Interviewer: The target is a bacterial metalloregulator of the ArsR/SmtB transcription factor family: MTRASALHAALADPTREQIVRLLIEGERSVGEIADKLPVSRPAVSKHLRLLESVELVSVRSEGTRNVYSVKPESIAVLRDELDKMWERALARFALVANNKSKPTTKRQK

The starting nanobody, numbered sequentially along its chain, is: QVQLVESGGGVVQPGRSLRLSCAASGFTNIFNLMGWYRQAPGKQRELVARIGSFGSTTNYADSVKGRFTISRDNSKNTMYLQMNSLKPEDTAVYYCAADDFSDLDSGTYHWGQGTQVTVSS

Structure prediction before any mutation:
Amino acid sequence: MTRASALHAALADPTREQIVRLLIEGERSVGEIADKLPVSRPAVSKHLRLLESVELVSVRSEGTRNVYSVKPESIAVLRDELDKMWERALARFALVANNKSKPTTKRQK
Amino acid sequence: QVQLVESGGGVVQPGRSLRLSCAASGFTNIFNLMGWYRQAPGKQRELVARIGSFGSTTNYADSVKGRFTISRDNSKNTMYLQMNSLKPEDTAVYYCAADDFSDLDSGTYHWGQGTQVTVSS
């Protein structure tokens, strides 16, 4: 299992995507996330542990609360994979475009 | 079925080190969260450390930061807890735990049998 595939699987869920969007804006506790989403605190907590398991978020203790934040290096993993896919697609499109735009020299038509 | 088997517990003097191991099998998901918990006599079970699937995201209880190191070797499906500078208050039964998120509604970790760590002067 690759790191990128685990991150993609984790983000396929709409609730986890919303949680990550909130955490990109700044670190938050379970309660702060639950206040902004139509899901229970236990559900938010379970989603956060899953995000922690794929290493998209990290947690630190602050008094009696656990505070979560997005790991920038994990966002970079996703971005780098998408960049690589895009570069490969562009190279393929350029080859196809060049073949289409190549003058059809008379003989071969 | 997830199975977790701890080893490496024992009796040591204060200031010494121990390394716990947890052999895991039966995960059904591509990712999991593994950790060590401990329970001292008369106390509630508490988190010691936990680690993400790739070994780079860790969380430690304040009481063990700087002394304990959690790690995992995915090629062997094994998690470790290196316990340095052991103190009498570290005396407890240590449990390996894992959540493979096969059922988000279950809310339960899978647990090992526990291994005793005793630090006595």
């Amino acid at each position: 299992m690759t790191r990128a595939s685990a991150l993609h699987a984790a983000l396929a869920d709409p609730t986890r995507e919303q949680i990550v969007r909130l955490l990109i804006e700044g670190e938050r506790s379970v309660g702060e996330i639950a206040d902004k989403l139509p899901v229970s605190r236990p559900a938010v907590s379970k989603h956060l542990r899953l995000l922690e398991s794929v290493e998209l978020v990290s947690v630190r203790s602050e008094g009696t609360r656990n505070v979560y934040s997005v790991k920038p290096e994990s966002i970079a993993v996703l971005r780098d994979e998408l960049d690589k896919m895009w570069e490969r697609a562009l190279a393929r499109f350029a080859l196809v475009a060049n073949n289409k735009s190549k003058p059809t020299t008379k003989r071969q038509k | 079925q997830v199975q977790l088997v701890e080893s490496g517990g024992g009796v040591v003097q204060p200031g010494r080190s121990l390394r716990l191991s947890c052999a895991a099998s039966g995960f059904t998901n591509i990712f999991n969260l593994m950790g060590w918990y401990r329970q001292a006599p008369g106390k509630q079970r508490e988190l010691v450390a936990r680690i993400g699937s790739f070994g780079s995201t860790t969380n430690y209880a304040d009481s063990v930061k700087g002394r304990f190191t959690i790690s995992r070797d995915n090629s062997k499906n094994t998690m470790y807890l290196q316990m340095n500078s052991l103190k009498p208050e570290d005396t407890a039964v240590y449990y390996c735990a894992a959540d493979d998120f096969s059922d988000l509604d279950s809310g339960t970790y899978h647990w090992g049998q526990g291994t005793q760590v005793t630090v006595s002067s």

Designer: All structures and binding changes here are computed, not measured, and reflect how a structure prediction model scores each variant's interface.

Interviewer: The first step is R50L/L104F, in CDR2 and CDR3. What happens?

Designer: Predicted binding is far weaker. In the parent sequence, binder Arg50 forms a salt bridge with target Glu52, and binder Leu104 rests against target Lys46. Leucine cannot replace that charge pair, which may matter, but the variant has no reliably modelled position and either swap could be responsible.

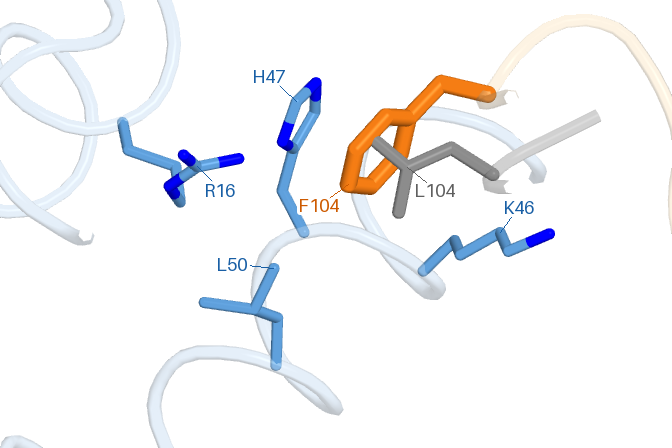
L104F near target Arg16, Lys46, His47 and Leu50, with the old side chain gray, the new one orange and target residues blue. Dashes in these pictures mark polar contacts in a single prediction; the text follows the consensus of the predictions, so the two can differ.

Interviewer: What about S56D/G107E, in the same loops?

Designer: It is predicted to bind more tightly and becomes the parent sequence. Binder Ser56 hydrogen-bonds to target Arg3, whereas Asp56 forms a salt bridge with it and keeps the backbone bonds to target Glu55 and Lys71. That attraction plausibly outweighs repulsion from Glu55. Binder position 107 only grazes target Lys46 before and after, though the swaps cannot be credited separately.

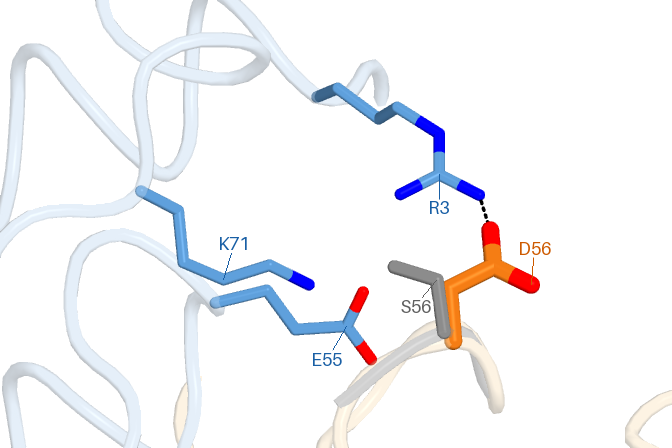
S56D with target Arg3, Glu55 and Lys71.

Interviewer: How does I30W/F54N/T57E fare, across CDR1 and CDR2?

Designer: It is inferior by the score. Binder Trp30 reaches target Ala6 as well as Met1, but Asn54 gives up the phenylalanine's contacts with target Thr2, Arg3 and Ala6. Binder Glu57 pairs with target Lys71 while approaching the like charge of target Glu52, and binder Asp56 loses its salt bridge. The losses seem to outweigh the gains.

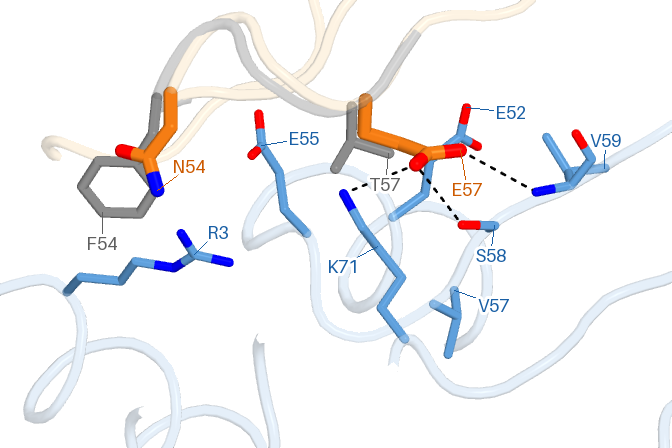
T57E and F54N among target Arg3, Glu52, Glu55, Ser58 and Lys71.

Interviewer: And R50D/T57V, both in CDR2?

Designer: The pair is predicted to destabilize the complex greatly. No dependable arrangement emerges, so the reasoning rests on the parent sequence. Binder Asp50 would put a negative charge where arginine pairs with target Glu52, and Val57 lacks the threonine hydroxyl that bonds to target Glu55 and Lys71.

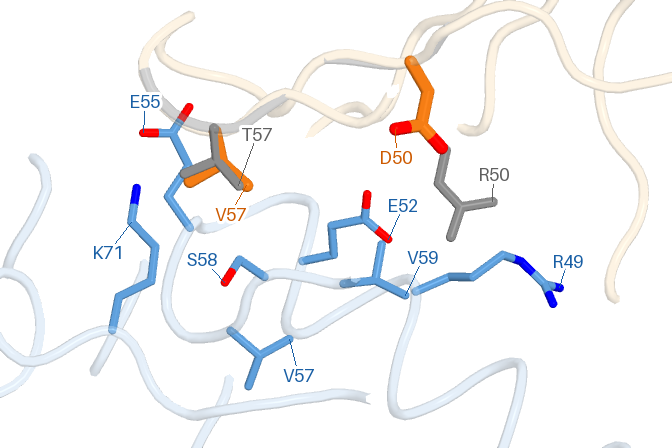
T57V and R50D, overlaid on the parent's pose, near target Arg49, Glu52, Glu55 and Lys71.

Interviewer: What does G52I/L104H do?

Designer: Predicted binding is much weaker, and the model cannot place the binder with confidence. Binder Gly52, in CDR2, lies just within reach of target Glu52, Ser53 and Glu55, so a branched side chain may not fit. Histidine could also disturb the contact between binder position 104 and target Lys46.

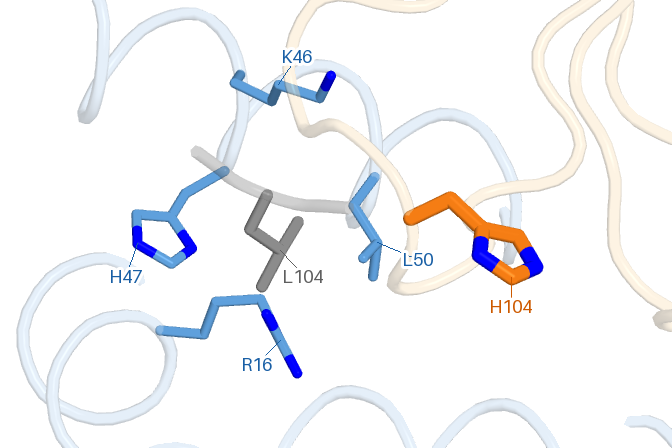
L104H, overlaid on the parent's pose, with target Arg16, Lys46, His47 and Leu50.

Interviewer: How does F31L/R50S/F54P compare?

Designer: It is far inferior by the score, with no trustworthy pose. In the parent sequence, binder Phe31 lies against target Ala9, Ala10, Leu50 and Val54, while Phe54 covers target Thr2, Arg3, Ala6 and Glu55. Removing both rings along with the salt bridge from binder Arg50 probably strips away too much.

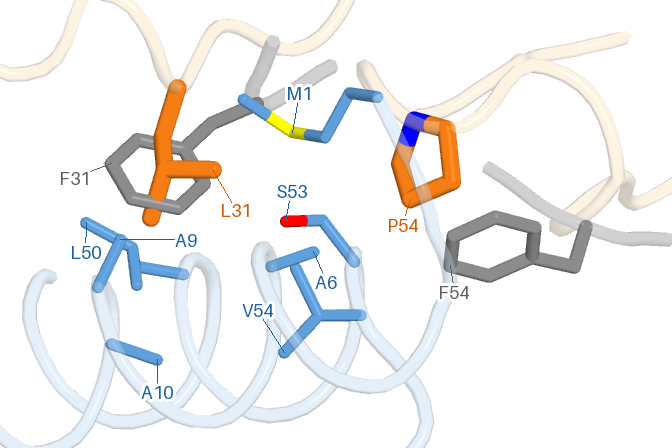
F31L and F54P with target Met1, Ala6, Ala9, Ala10, Leu50 and Val54.

Interviewer: What comes of L33R/L104Q?

Designer: This variant is predicted to bind far more weakly, and its placement is uncertain. Binder Leu33, in CDR1, sits against target Arg49, Glu52 and Ser53, where a long, positive side chain could be crowded or repelled by Arg49. Binder Gln104 also offers less nonpolar surface to target Lys46.

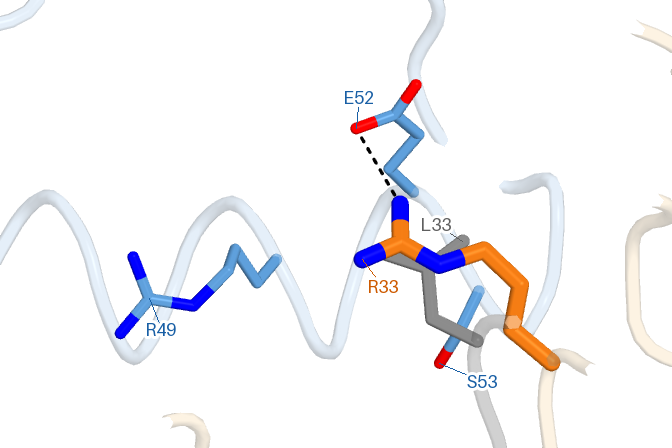
L33R beside target Arg49, Glu52 and Ser53.

Interviewer: And the single swap T57N?

Designer: Predicted binding is weaker. Binder Asn57 gains hydrogen bonds to the backbone of target Glu52 and Val57, but loses threonine's side-chain bond to target Glu55 and its contact with target Ser58. Binder Asp56 also loses its backbone bond to target Lys71. Threonine's compact, branched shape apparently suits this spot better.

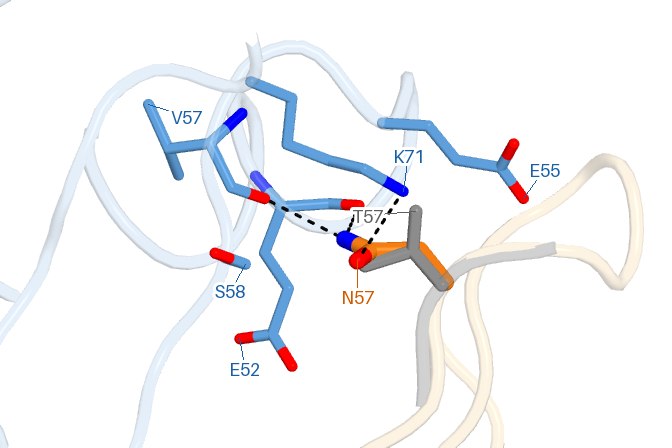
T57N with target Glu52, Glu55, Val57, Ser58 and Lys71.

Interviewer: Where does S53P/T57S/Y109T land?

Designer: It is far inferior by the score, and no clear binding mode appears. Binder Ser53 bonds to the backbone of the target's own Ser53 through both its backbone and its hydroxyl. Proline has neither an amide hydrogen nor a hydroxyl, making it a suspect. However, binder Ser57 lacks threonine's methyl group, and Thr109 replaces a tyrosine that brushes target Arg49.

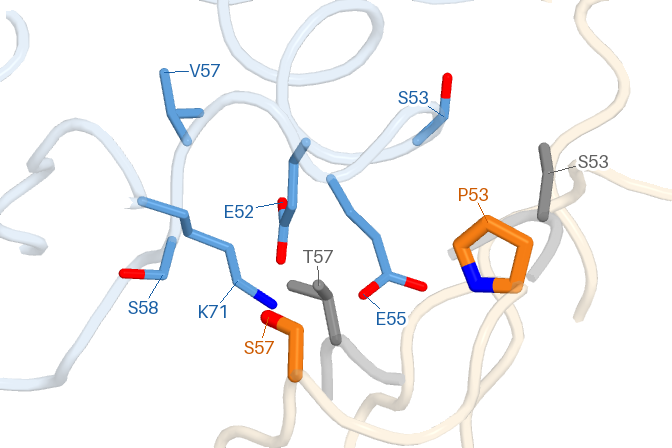
T57S and S53P near target Glu52, Ser53, Glu55, Ser58 and Lys71.

Interviewer: What is the result for F31M/S53R/L104Y?

Designer: It is predicted to bind more weakly. Binder Met31 shifts from target Ala10 and Leu50 toward Met1 and Ala6. Binder Arg53 keeps the backbone bond to target Ser53 but loses the side-chain one. Binder Tyr104 adds a hydrogen bond to target Arg16, yet binder Asp56 and Thr57 lose hydrogen bonding, so a looser CDR2 may offset that gain.

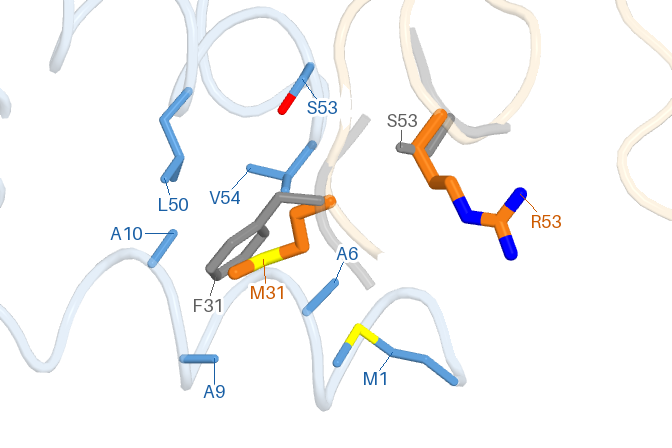
F31M and S53R with target Met1, Ala6, Ala9, Leu50, Ser53 and Val54.

Interviewer: What about D99Q alone, in CDR3?

Designer: It is predicted to stabilize the complex and is carried forward. Binder Asp99 forms a salt bridge with target Arg49, which Gln99 hardly reaches. Elsewhere, binder Leu104 gains a backbone bond to target Arg16, and binder Phe31 trades target Leu50 for Met1 and Ala6. The local contacts do not explain the gain, though the binder may settle differently overall.

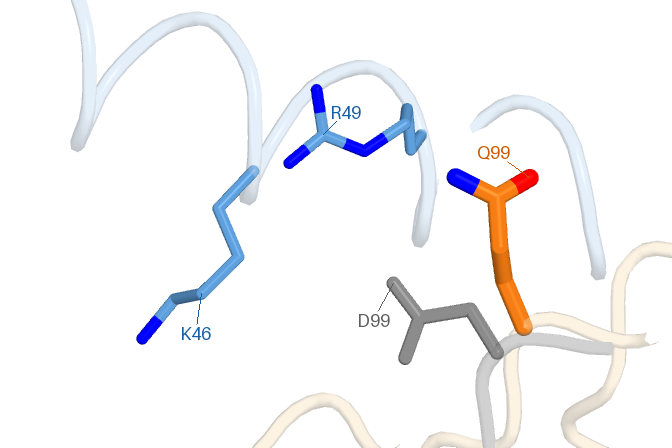
D99Q beside target Lys46 and Arg49.

Interviewer: How does N29S/N59R/T108Y turn out?

Designer: Predicted binding is stronger, making this the parent sequence. Binder Arg59, in CDR2, keeps asparagine's contact with target Val59, and its longer side chain adds a hydrogen bond to target Asn66. Binder positions 29 and 108 make no consistent target contact before or after. Arg59 is thus the likeliest contributor, although this step does not isolate it.

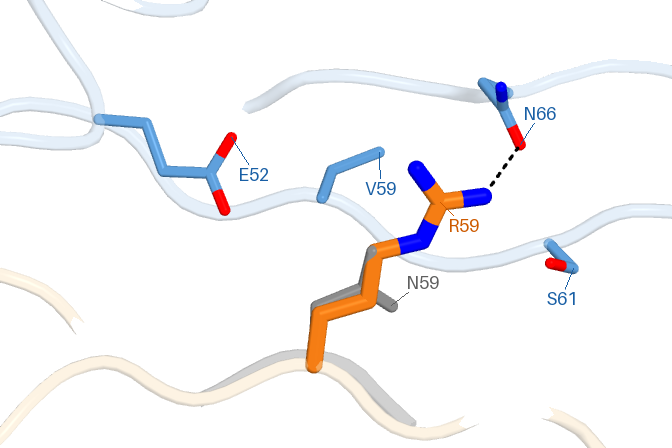
N59R with target Glu52, Val59, Ser61 and Asn66.

Interviewer: What happens with G52A/R59K?

Designer: It is far inferior by the score. Binder Lys59 still meets target Val59 and Asn66 and adds a bond to Ser61, while binder Ala52 presses against target Ser53 and Glu55. Farther away, binder Leu104 loses its bond to target Arg16, and binder Asp105 its salt bridge with target Lys46. The added methyl may nudge the binder out of position, but lysine could contribute too.

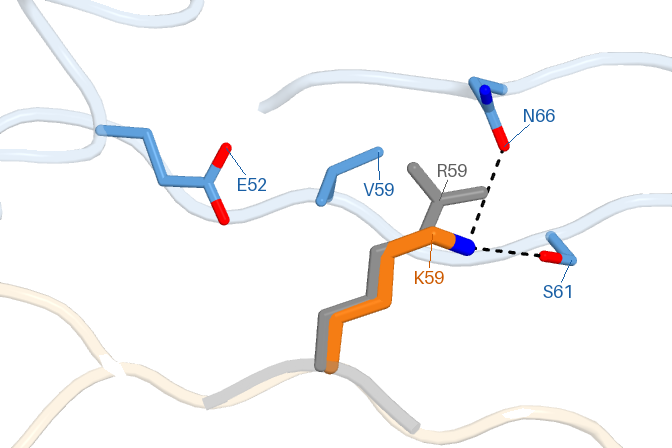
R59K with target Glu52, Val59, Ser61 and Asn66.

Interviewer: And G52D by itself?

Designer: Predicted binding is far weaker, without a credible pose. Aspartate brings both bulk and negative charge next to target Glu52 and Glu55. Since the variants with neutral alanine and isoleucine also fare badly, limited room or a need for glycine's flexible backbone fits better than charge alone.

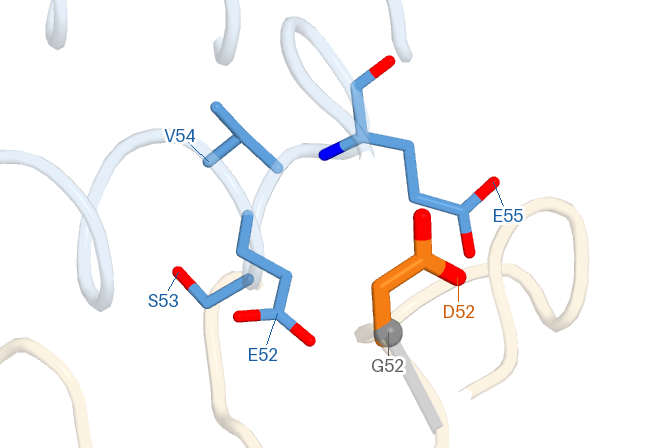
G52D, overlaid on the parent's pose, with target Glu52, Ser53, Val54 and Glu55.

Interviewer: What does L33P/T57S give?

Designer: It is predicted to destabilize the complex severely, leaving the binder's position unresolved. Proline could distort the binder's backbone and remove leucine's fit against target Arg49, Glu52 and Ser53. Binder Ser57 retains a hydroxyl but has less surface for packing. Both steps with T57S also introduce a proline, so its own effect is unknown.

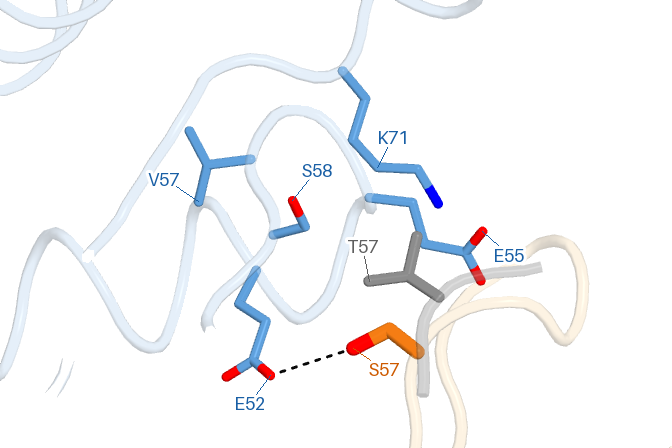
T57S near target Glu52, Glu55, Val57, Ser58 and Lys71.

Interviewer: How about D56S/R59N/Y109I?

Designer: It is predicted to bind much more weakly. Returning binder positions 56 and 59 to their starting residues removes the salt bridge with target Arg3 and the bond to target Asn66, and binder Ile109 loses the faint contact with target Arg49. This supports a role for Asp56 and Arg59 without separating the swaps.

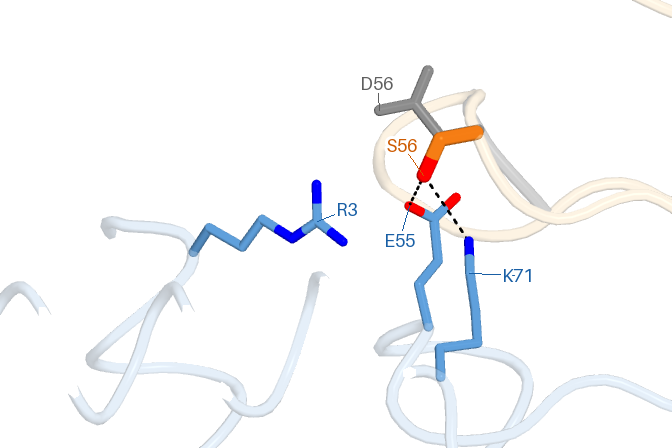
D56S with target Arg3, Glu55 and Lys71.

Interviewer: Which design is best overall?

Designer: The one carrying N29S/S56D/N59R/D99Q/G107E/T108Y, which is far superior to the start by the score and has a confidently modelled interface: QVQLVESGGGVVQPGRSLRLSCAASGFTSIFNLMGWYRQAPGKQRELVARIGSFGDTTRYADSVKGRFTISRDNSKNTMYLQMNSLKPEDTAVYYCAAQDFSDLDSEYYHWGQGTQVTVSS

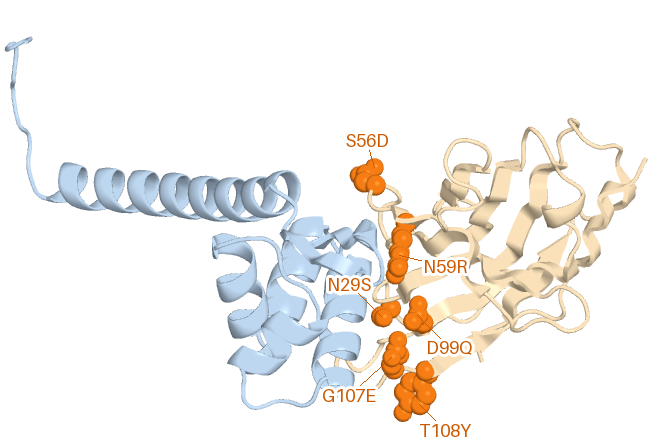
The whole final complex, with the target pale blue, the binder pale orange and side chains that differ from the start as orange spheres.

Interviewer: So what does this target want from a binder?

Designer: The predictions favor a closely fitted CDR2 whose backbone hydrogen-bonds to target Ser53, Glu55 and Lys71, with glycine at binder position 52, serine at 53 and threonine at 57. Around it, they favor complementary polar groups: binder Arg50 for target Glu52, Asp56 for target Arg3, and Arg59 for target Asn66.

Nonpolar side chains cover the target's helices, with binder Phe31 and Phe54 on target Ala6 and Val54, and binder Leu33 and Phe101 on target Arg49 and Ser53. In CDR3, neutral glutamine is preferred to aspartate at 99, while binder Asp105 and Glu107 pair with target Lys46 and Arg49 respectively.

The predictions argue against a side chain at binder position 52 and asparagine at 57. Less certainly, because those swaps come in combinations, they also disfavor losing binder Arg50, replacing the rings at 31 and 54, or putting proline at 33, 53 or 54.